The target is a MarR family transcriptional regulator from Peptoniphilus.

Target sequence: MLDKFNYFSSEVFNIVKNWQKLAGQVMKDFGLNASQLIYMLALYDHDKLNSQELVKISGKDKSDVSRNLNQMIRSGIVEKKSNKKNNYGGSFYLTEKGRLIGSKISEKTMEYIELANKNISRDKKEIFYEVLGALSENIENLTEEKL

Starting minibinder: DDDFDRLLEEFFAALIRFLEDPDPATLAELESFLSKMNKEQFRALLEIFLEAAEAFEAAGYDPDLVDDFYFDLSYDFDLRFGGDDDEEERRRRR

This is the structural model for those sequences.
Amino acid sequence: MLDKFNYFSSEVFNIVKNWQKLAGQVMKDFGLNASQLIYMLALYDHDKLNSQELVKISGKDKSDVSRNLNQMIRSGIVEKKSNKKNNYGGSFYLTEKGRLIGSKISEKTMEYIELANKNISRDKKEIFYEVLGALSENIENLTEEKL
Amino acid sequence: DDDFDRLLEEFFAALIRFLEDPDPATLAELESFLSKMNKEQFRALLEIFLEAAEAFEAAGYDPDLVDDFYFDLSYDFDLRFGGDDDEEERRRRR
Repeated sequence: MLDKFNYFSSEVFNIVKNWQKLAGQVMKDFGLNASQLIYMLALYDHDKLNSQELVKISGKDKSDVSRNLNQMIRSGIVEKKSNKKNNYGGSFYLTEKGRLIGSKISEKTMEYIELANKNISRDKKEIFYEVLGALSENIENLTEEKL
Repeated sequence: DDDFDRLLEEFFAALIRFLEDPDPATLAELESFLSKMNKEQFRALLEIFLEAAEAFEAAGYDPDLVDDFYFDLSYDFDLRFGGDDDEEERRRRR
């Protein structure tokens, strides 16, 4: 029992660590860092996102999200646009430069994902993603329970 | 420090009025208080706001409005001060 838990924990850690290394390789050619991959993919996949949607999709805290978005705005990759009368709030989206970079990042990321799934049957992948989602939600609920 | 504490009290009093009834005059008042803050004071405000955000949401204020305002503050800080160059410089040296 504990031996399987230790195996799970070490393999999850290794997957995250190695994926972050691959993310760094993807982002290096564009002057971005590995931590910005999730924001690029989220903004590339969606027309525009507000602050709450970016926090939810990325799974990162508000200070991390805001800091990275500001860096990407300074780089000319992301644009912030207010849609409200008072000029507060608004949405974020990729600039024309950002969309070109985002398409290349998305393509290279999908190539790594396909290689990572090599020799894994479709049925096993579907079961794995279902279990992964359930486990992720259960663990998140444990951290948010009011005790 | 007494001056900054007083400025913070005025800022958060105006913020509560804004969260209850978003109004251009109240927003201008908030911006006036921000203009009186230096970089260190504004950074401290951002940290204090993050600590206060959960309390505002628990008190029933609109979480989208609270988050929007935080991101606007962070954006204004970056525009005015160019981000936290001291922290970035320290990371580069290490």

Every structure and outcome here comes from computation, and no affinity has been measured.

With the binder mutations Leu27 to Phe, Glu57 to Gly and Gly83 to Glu, the first candidate likely ranks above the starting design. On helix 2, Leu27 touches the target's Asn86, whereas Phe27 reaches its Tyr88. On helix 4, Glu83 rests against the target's Arg74, and the binder's Asp86 gains a salt bridge to that arginine. These gains may outweigh the bridge that Glu57 made to the target's Lys62. This becomes our template, the design we build on.

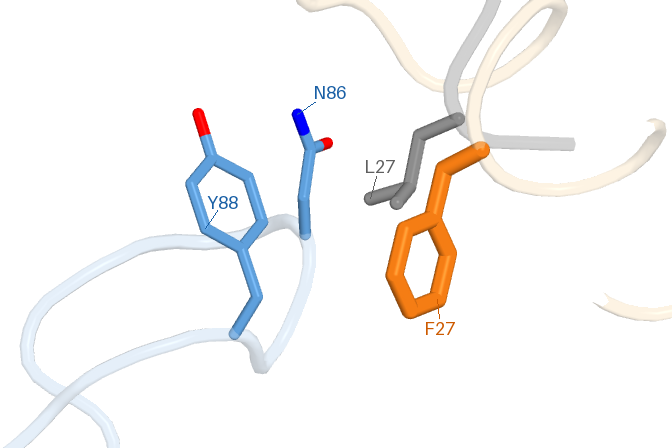
Leu27 to Phe near the target's Asn86 and Tyr88, with the old side chain gray, the new one orange and target residues blue. These views use one predicted model apiece and draw its polar contacts as dashes; the text follows the consensus of the predictions, so the two can differ.

Binding by the candidate with Asp23 to Tyr, Asp78 to Tyr and Glu83 to Tyr is predicted to trail the template's badly. It has no reliable pose, so we must reason from the old contacts. Asp23, in a binder loop, only grazes the target, but Asp78 and Glu83 both meet its Arg74. Removing two negative charges there is a plausible cause.

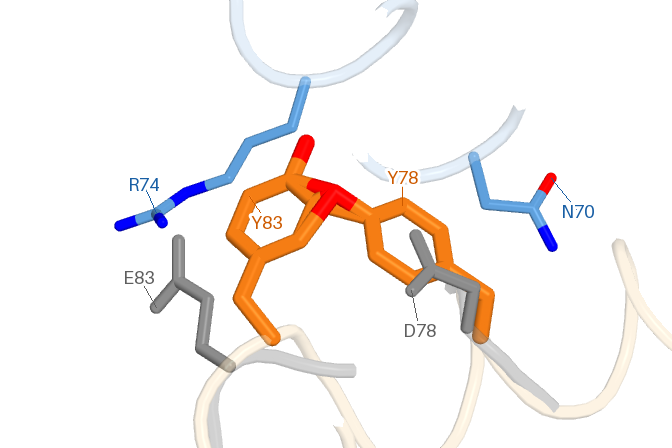
Asp78 to Tyr and Glu83 to Tyr, with the target's Asn70 and Arg74.

When Leu79 to Gln and Asp84 to Gln are introduced on helix 4, the predicted complex is tighter. Neither position holds a steady contact with the target before or after, so the contacts leave this gain unexplained. Both glutamines join the template.

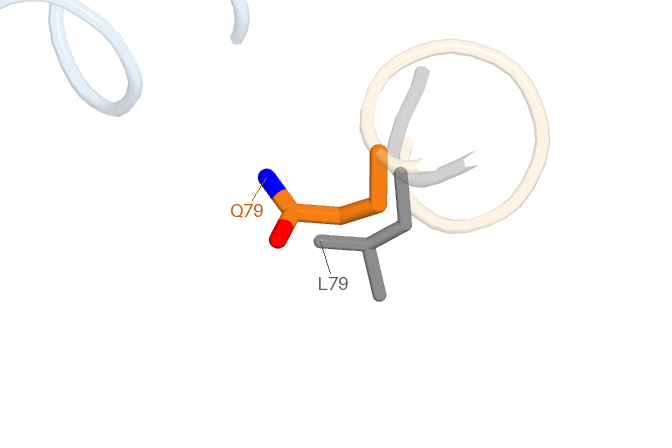
Leu79 to Gln, with no target residue near enough to draw.

With Phe18 to Trp, Pro22 to Asp and Asp72 to His, the binder likely ranks alongside the template. All three positions touch the target's Tyr88: Trp18 and His72 still lean on it, and Asp22 now hydrogen-bonds to it. His72 gives up a salt bridge to the target's Lys80 and a hydrogen bond to its Gly89 backbone. Gains and losses may cancel, and we keep the template.

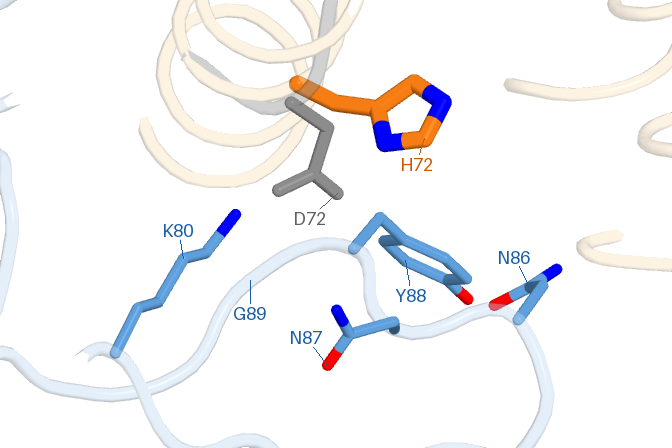
Asp72 to His, with the target's Lys80, Tyr88 and Gly89.

Binding by the Asp23 to Glu, Tyr70 to Gln and Asp72 to Leu candidate is expected to fall far short of the template's. No dependable pose emerges. In the template, Tyr70 lies against the target's Lys62 and Ser63, while Asp23 has no steady partner. Histidine was tolerated at binder position 72, so lost charge alone seems an incomplete explanation. Leucine's lack of polarity, or the missing ring at 70, may matter.

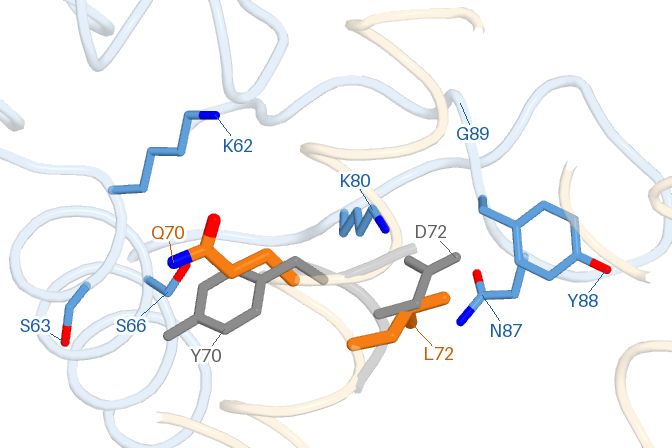
Asp72 to Leu and Tyr70 to Gln, with the target's Lys62, Ser63, Lys80 and Tyr88.

When Leu65 to Ile, Phe71 to Tyr and Glu83 to Lys go into helix 4, the modelled complex is much weaker. Phe71 sits among the target's Ser51, Val55, Lys62, Val65 and Ser66. Tyrosine shifts away from both valines and hydrogen-bonds to the target's Asn70, suggesting that its hydroxyl suits the original pocket poorly. Meanwhile Ile65 loses touch with the target's Tyr88, and the positive Lys83 scarcely reaches its Arg74. Any of these could contribute.

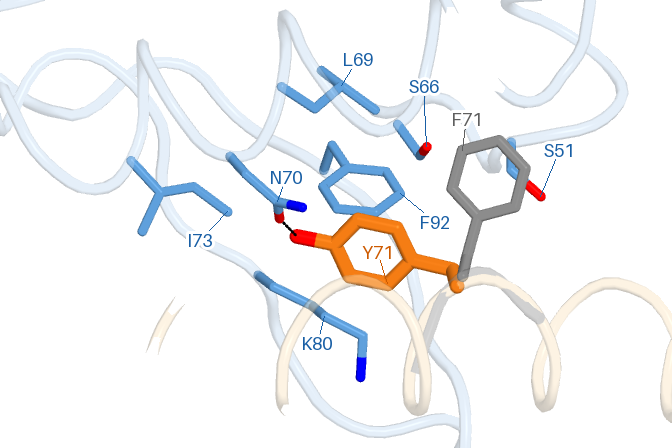
Phe71 to Tyr, with the target's Ser66, Leu69, Asn70 and Phe92.

With Asp64 to Glu, Tyr70 to Leu and Phe71 to Leu, the binder likely ranks far below the template, and its placement is uncertain. Asp64 had contacted the target's Gln52, and the two rings had covered the surface around its Lys62 and Val65. Leucine stays hydrophobic but is smaller and not flat, so it may fill that space poorly.

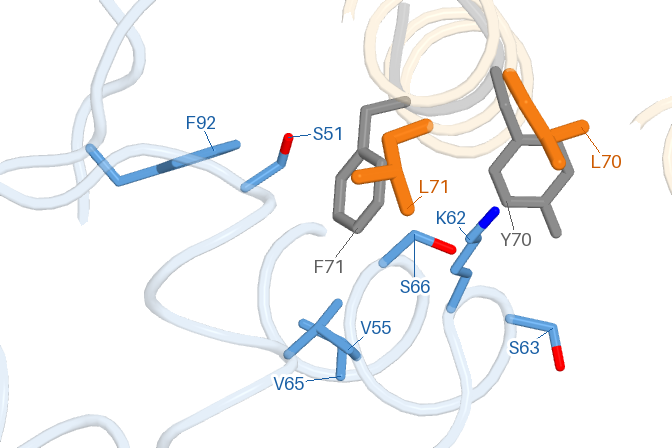
Phe71 to Leu and Tyr70 to Leu, laid onto the earlier design's pose, with the target's Val55, Lys62, Ser63 and Val65.

Binding by the Asp78 to Tyr and Asp86 to Tyr candidate is predicted to trail the template's. Both aspartates, on helix 4, form salt bridges with the target's Arg74, and both bridges vanish. Tyr78 still touches the target's Asn70, but the binder's Ser74 loses its backbone hydrogen bond there, and Tyr86 finds no lasting partner. Neutral rings seem a poor substitute for charge here.

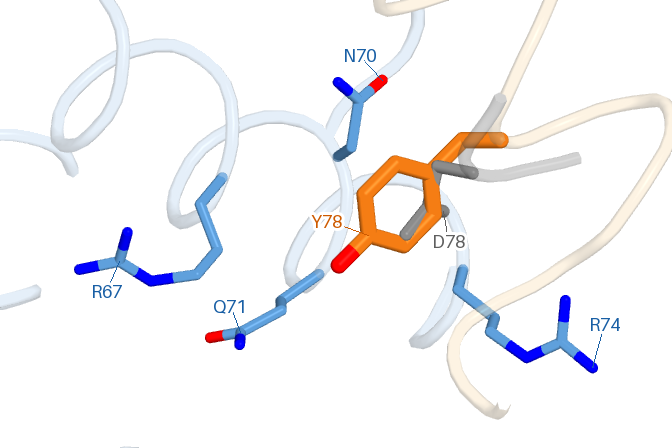
Asp78 to Tyr, with the target's Asn70, Gln71 and Arg74.

When Phe18 to Val and Pro22 to Ile are introduced, the computed complex is about as tight as before. Both positions leave the target's Tyr88, though Ile22 finds its Asn86 and the binder's Phe69 takes up contact with the tyrosine. This edge of the interface appears forgiving. The template stays.

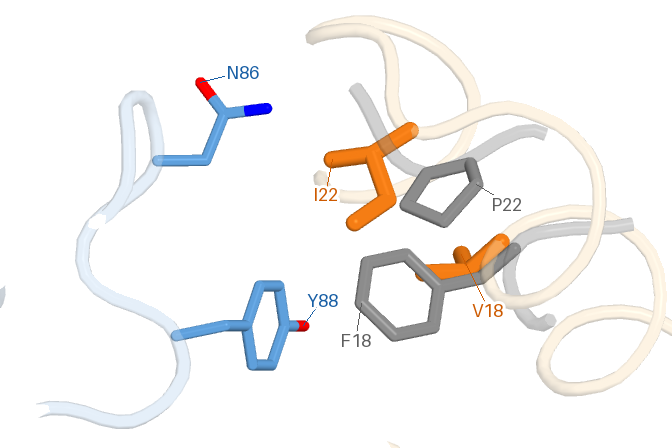
Pro22 to Ile and Phe18 to Val, with the target's Asn86 and Tyr88.

With Asp78 to Tyr and Asp86 to Gln, the binder likely ranks below the template. Again both bridges to the target's Arg74 go, along with the backbone hydrogen bond to its Asn70. Glutamine does no better than tyrosine at binder position 86, which points toward lost charge, although the shared Tyr78 could itself be responsible.

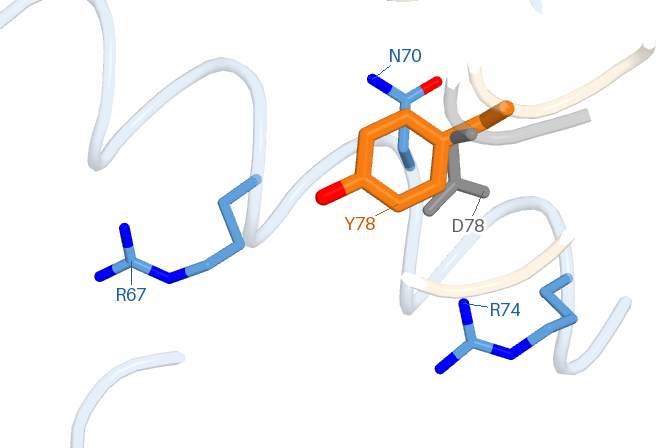
Asp78 to Tyr, with the target's Arg67, Asn70 and Arg74.

Binding by the Asp67 to His and Glu83 to Gln candidate is expected to be weaker than the template's. His67, on helix 4, gains hydrogen bonds to the target's Ser51 and the backbone of its Gln52, but surrenders the salt bridge to its Lys62. Gln83 hardly meets the target's Arg74. The added contacts apparently cannot make up for removing two acids from beside positive residues.

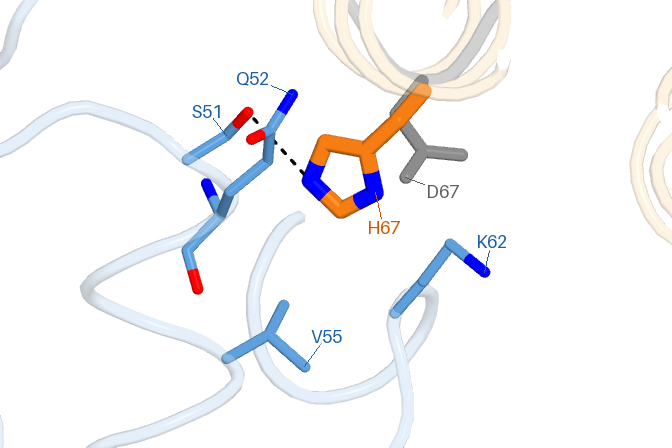
Asp67 to His, with the target's Ser51, Gln52, Val55 and Lys62.

When Tyr75 to Leu and Asp78 to Tyr are introduced, the predicted complex is far weaker. Tyr75 lies against the target's Ile73 and Lys80, while leucine leaves both for its Asn70. Tyr78 touches the target's Arg74, but the salt bridges from binder positions 78 and 86 are gone. The drop exceeds those with Tyr78 and a mutation at 86, hinting that the ring at 75 matters.

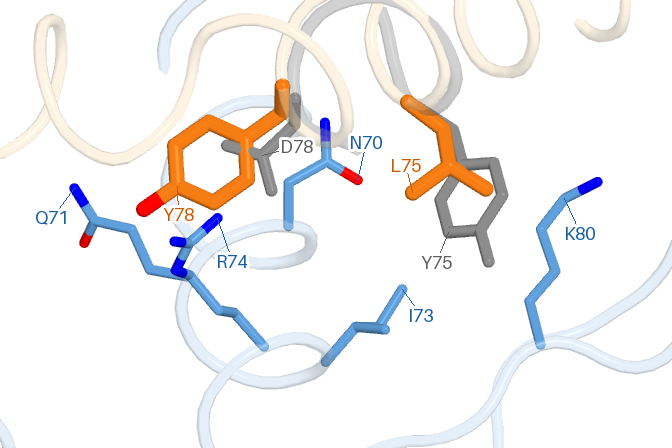
Tyr75 to Leu and Asp78 to Tyr, with the target's Asn70, Ile73, Arg74 and Lys80.

With Asp64 to Gln and Glu89 to Arg, at opposite ends of helix 4, the binder likely ranks above the template. Gln64 stays against the target's Gln52 and trades a backbone hydrogen bond there for a hydrogen bond to its Ser51. The binder's Asp67 also gains a bond to Gln52, as Asp68 loses one. Glu89 had no steady contact, and Arg89 touches the target's Arg67 despite their like charges. The rearranged hydrogen bonds may help, though we cannot separate the mutations. Both enter the template.

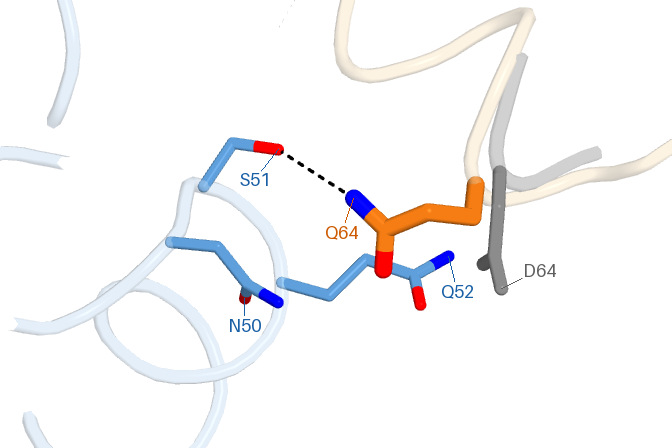
Asp64 to Gln, with the target's Asn50, Ser51 and Gln52.

Binding by the Gly57 to Val, Ser74 to Met and Asp76 to Ile candidate is predicted to surpass the template's. Only position 74 touches the target. Methionine replaces serine's side-chain hydrogen bonds with packing against the target's Ser66, keeping the backbone bond to its Asn70. The binder's Phe71 also regains a contact with the target's Lys62, lost at the previous step. Closer packing may help, or Val57 and Ile76 may act through the binder's fold. We carry all three forward.

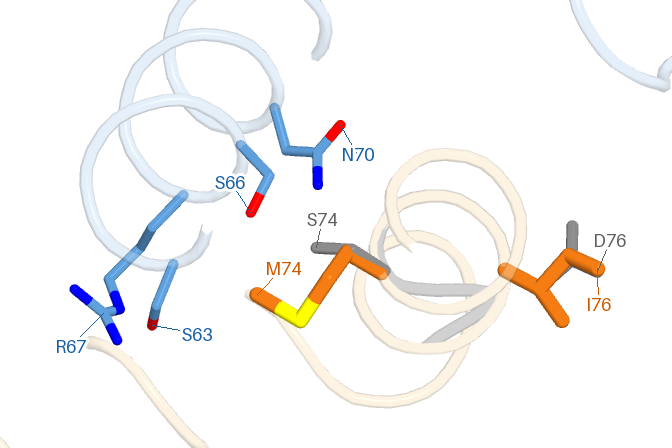
Ser74 to Met and Asp76 to Ile, with the target's Ser66 and Asn70.

When Phe71 to Tyr and Glu83 to Arg are introduced, the modelled complex is much weaker. Once more the tyrosine abandons the target's Val55 and Val65 and bonds to its Asn70, while Arg83 puts a positive charge next to its Arg74. The binder's Gln64 also loses its bond to the target's Ser51. Both candidates with Tyr71 carry a base at 83, so we cannot apportion the loss.

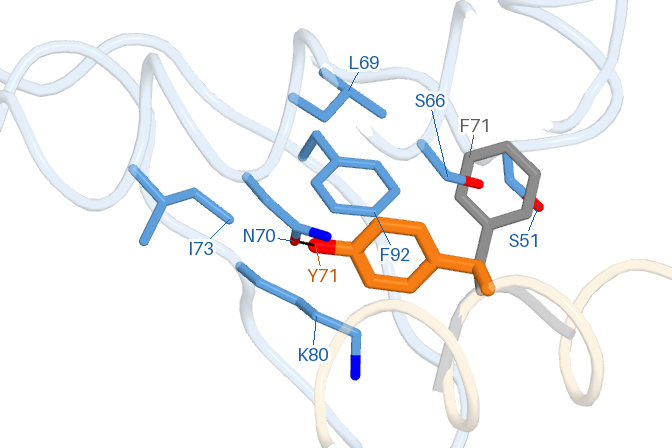
Phe71 to Tyr, with the target's Ser51, Leu69, Asn70 and Phe92.

With Gln64 to Tyr and Arg89 to Asp, the binder likely ranks far below the template. Tyr64 contacts the target's Gln52 but loses the hydrogen bond to its Ser51. Asp89 makes no steady contact, although its charge ought to suit the target's Arg67. The binder's Tyr75 also comes off the target's Lys80. These lost contacts may explain the drop.

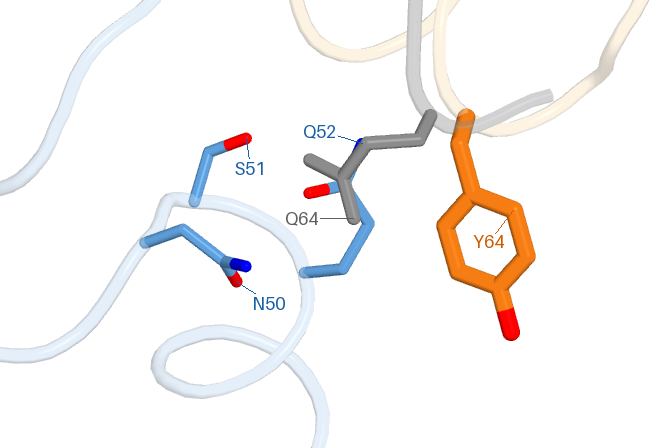
Gln64 to Tyr, with the target's Asn50, Ser51 and Gln52.

The best design is therefore the template that gained Val57, Met74 and Ile76. It also carries Phe27, Gln64, Gln79, Glu83, Gln84 and Arg89, and is predicted to bind far better than the starting design, with a confidently modelled interface.

Final sequence: DDDFDRLLEEFFAALIRFLEDPDPATFAELESFLSKMNKEQFRALLEIFLEAAEAFVAAGYDPQLVDDFYFDLMYIFDQRFGEQDDEERRRRRR

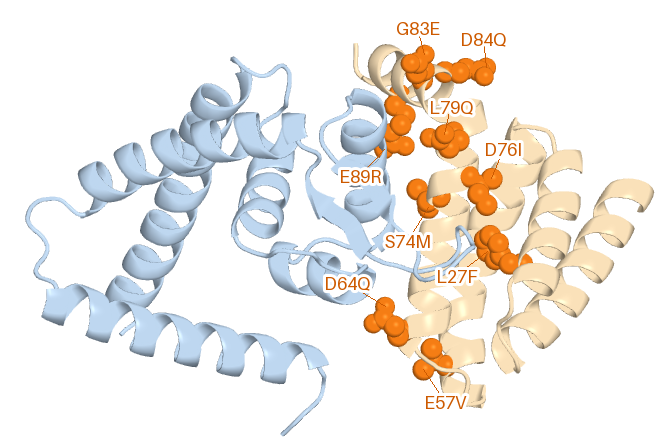
The final complex, with the target pale blue, the binder pale orange and side chains that differ from the start as orange spheres.

So what does this target want? Mutations came in groups, so our lessons are inferences, but the predictions favor an interface carried by the binder's helix 4, with an aromatic center. They favor Phe71 against the target's Val55, Val65 and Phe92, flanked by Tyr70 on its Lys62 and Ser63 and Tyr75 on its Ile73 and Lys80. Methionine at 74 fits beside them.

Around that center, the predictions favor acids facing the target's positive charges: Asp67 for its Lys62, and Asp78, Glu83 and Asp86 for its Arg74. Asp72 pairs with the target's Lys80, though histidine is tolerated in one combination. Gln64 and Asp68 supply hydrogen bonds to the target's Ser51, and Phe27 covers its Tyr88, where binder positions 18 and 22 allow more variety.

The predictions disfavor candidates that swap the central rings for smaller side chains, put tyrosine at binder position 64, 71 or 78, or neutralize or reverse the charges facing the target's Arg74.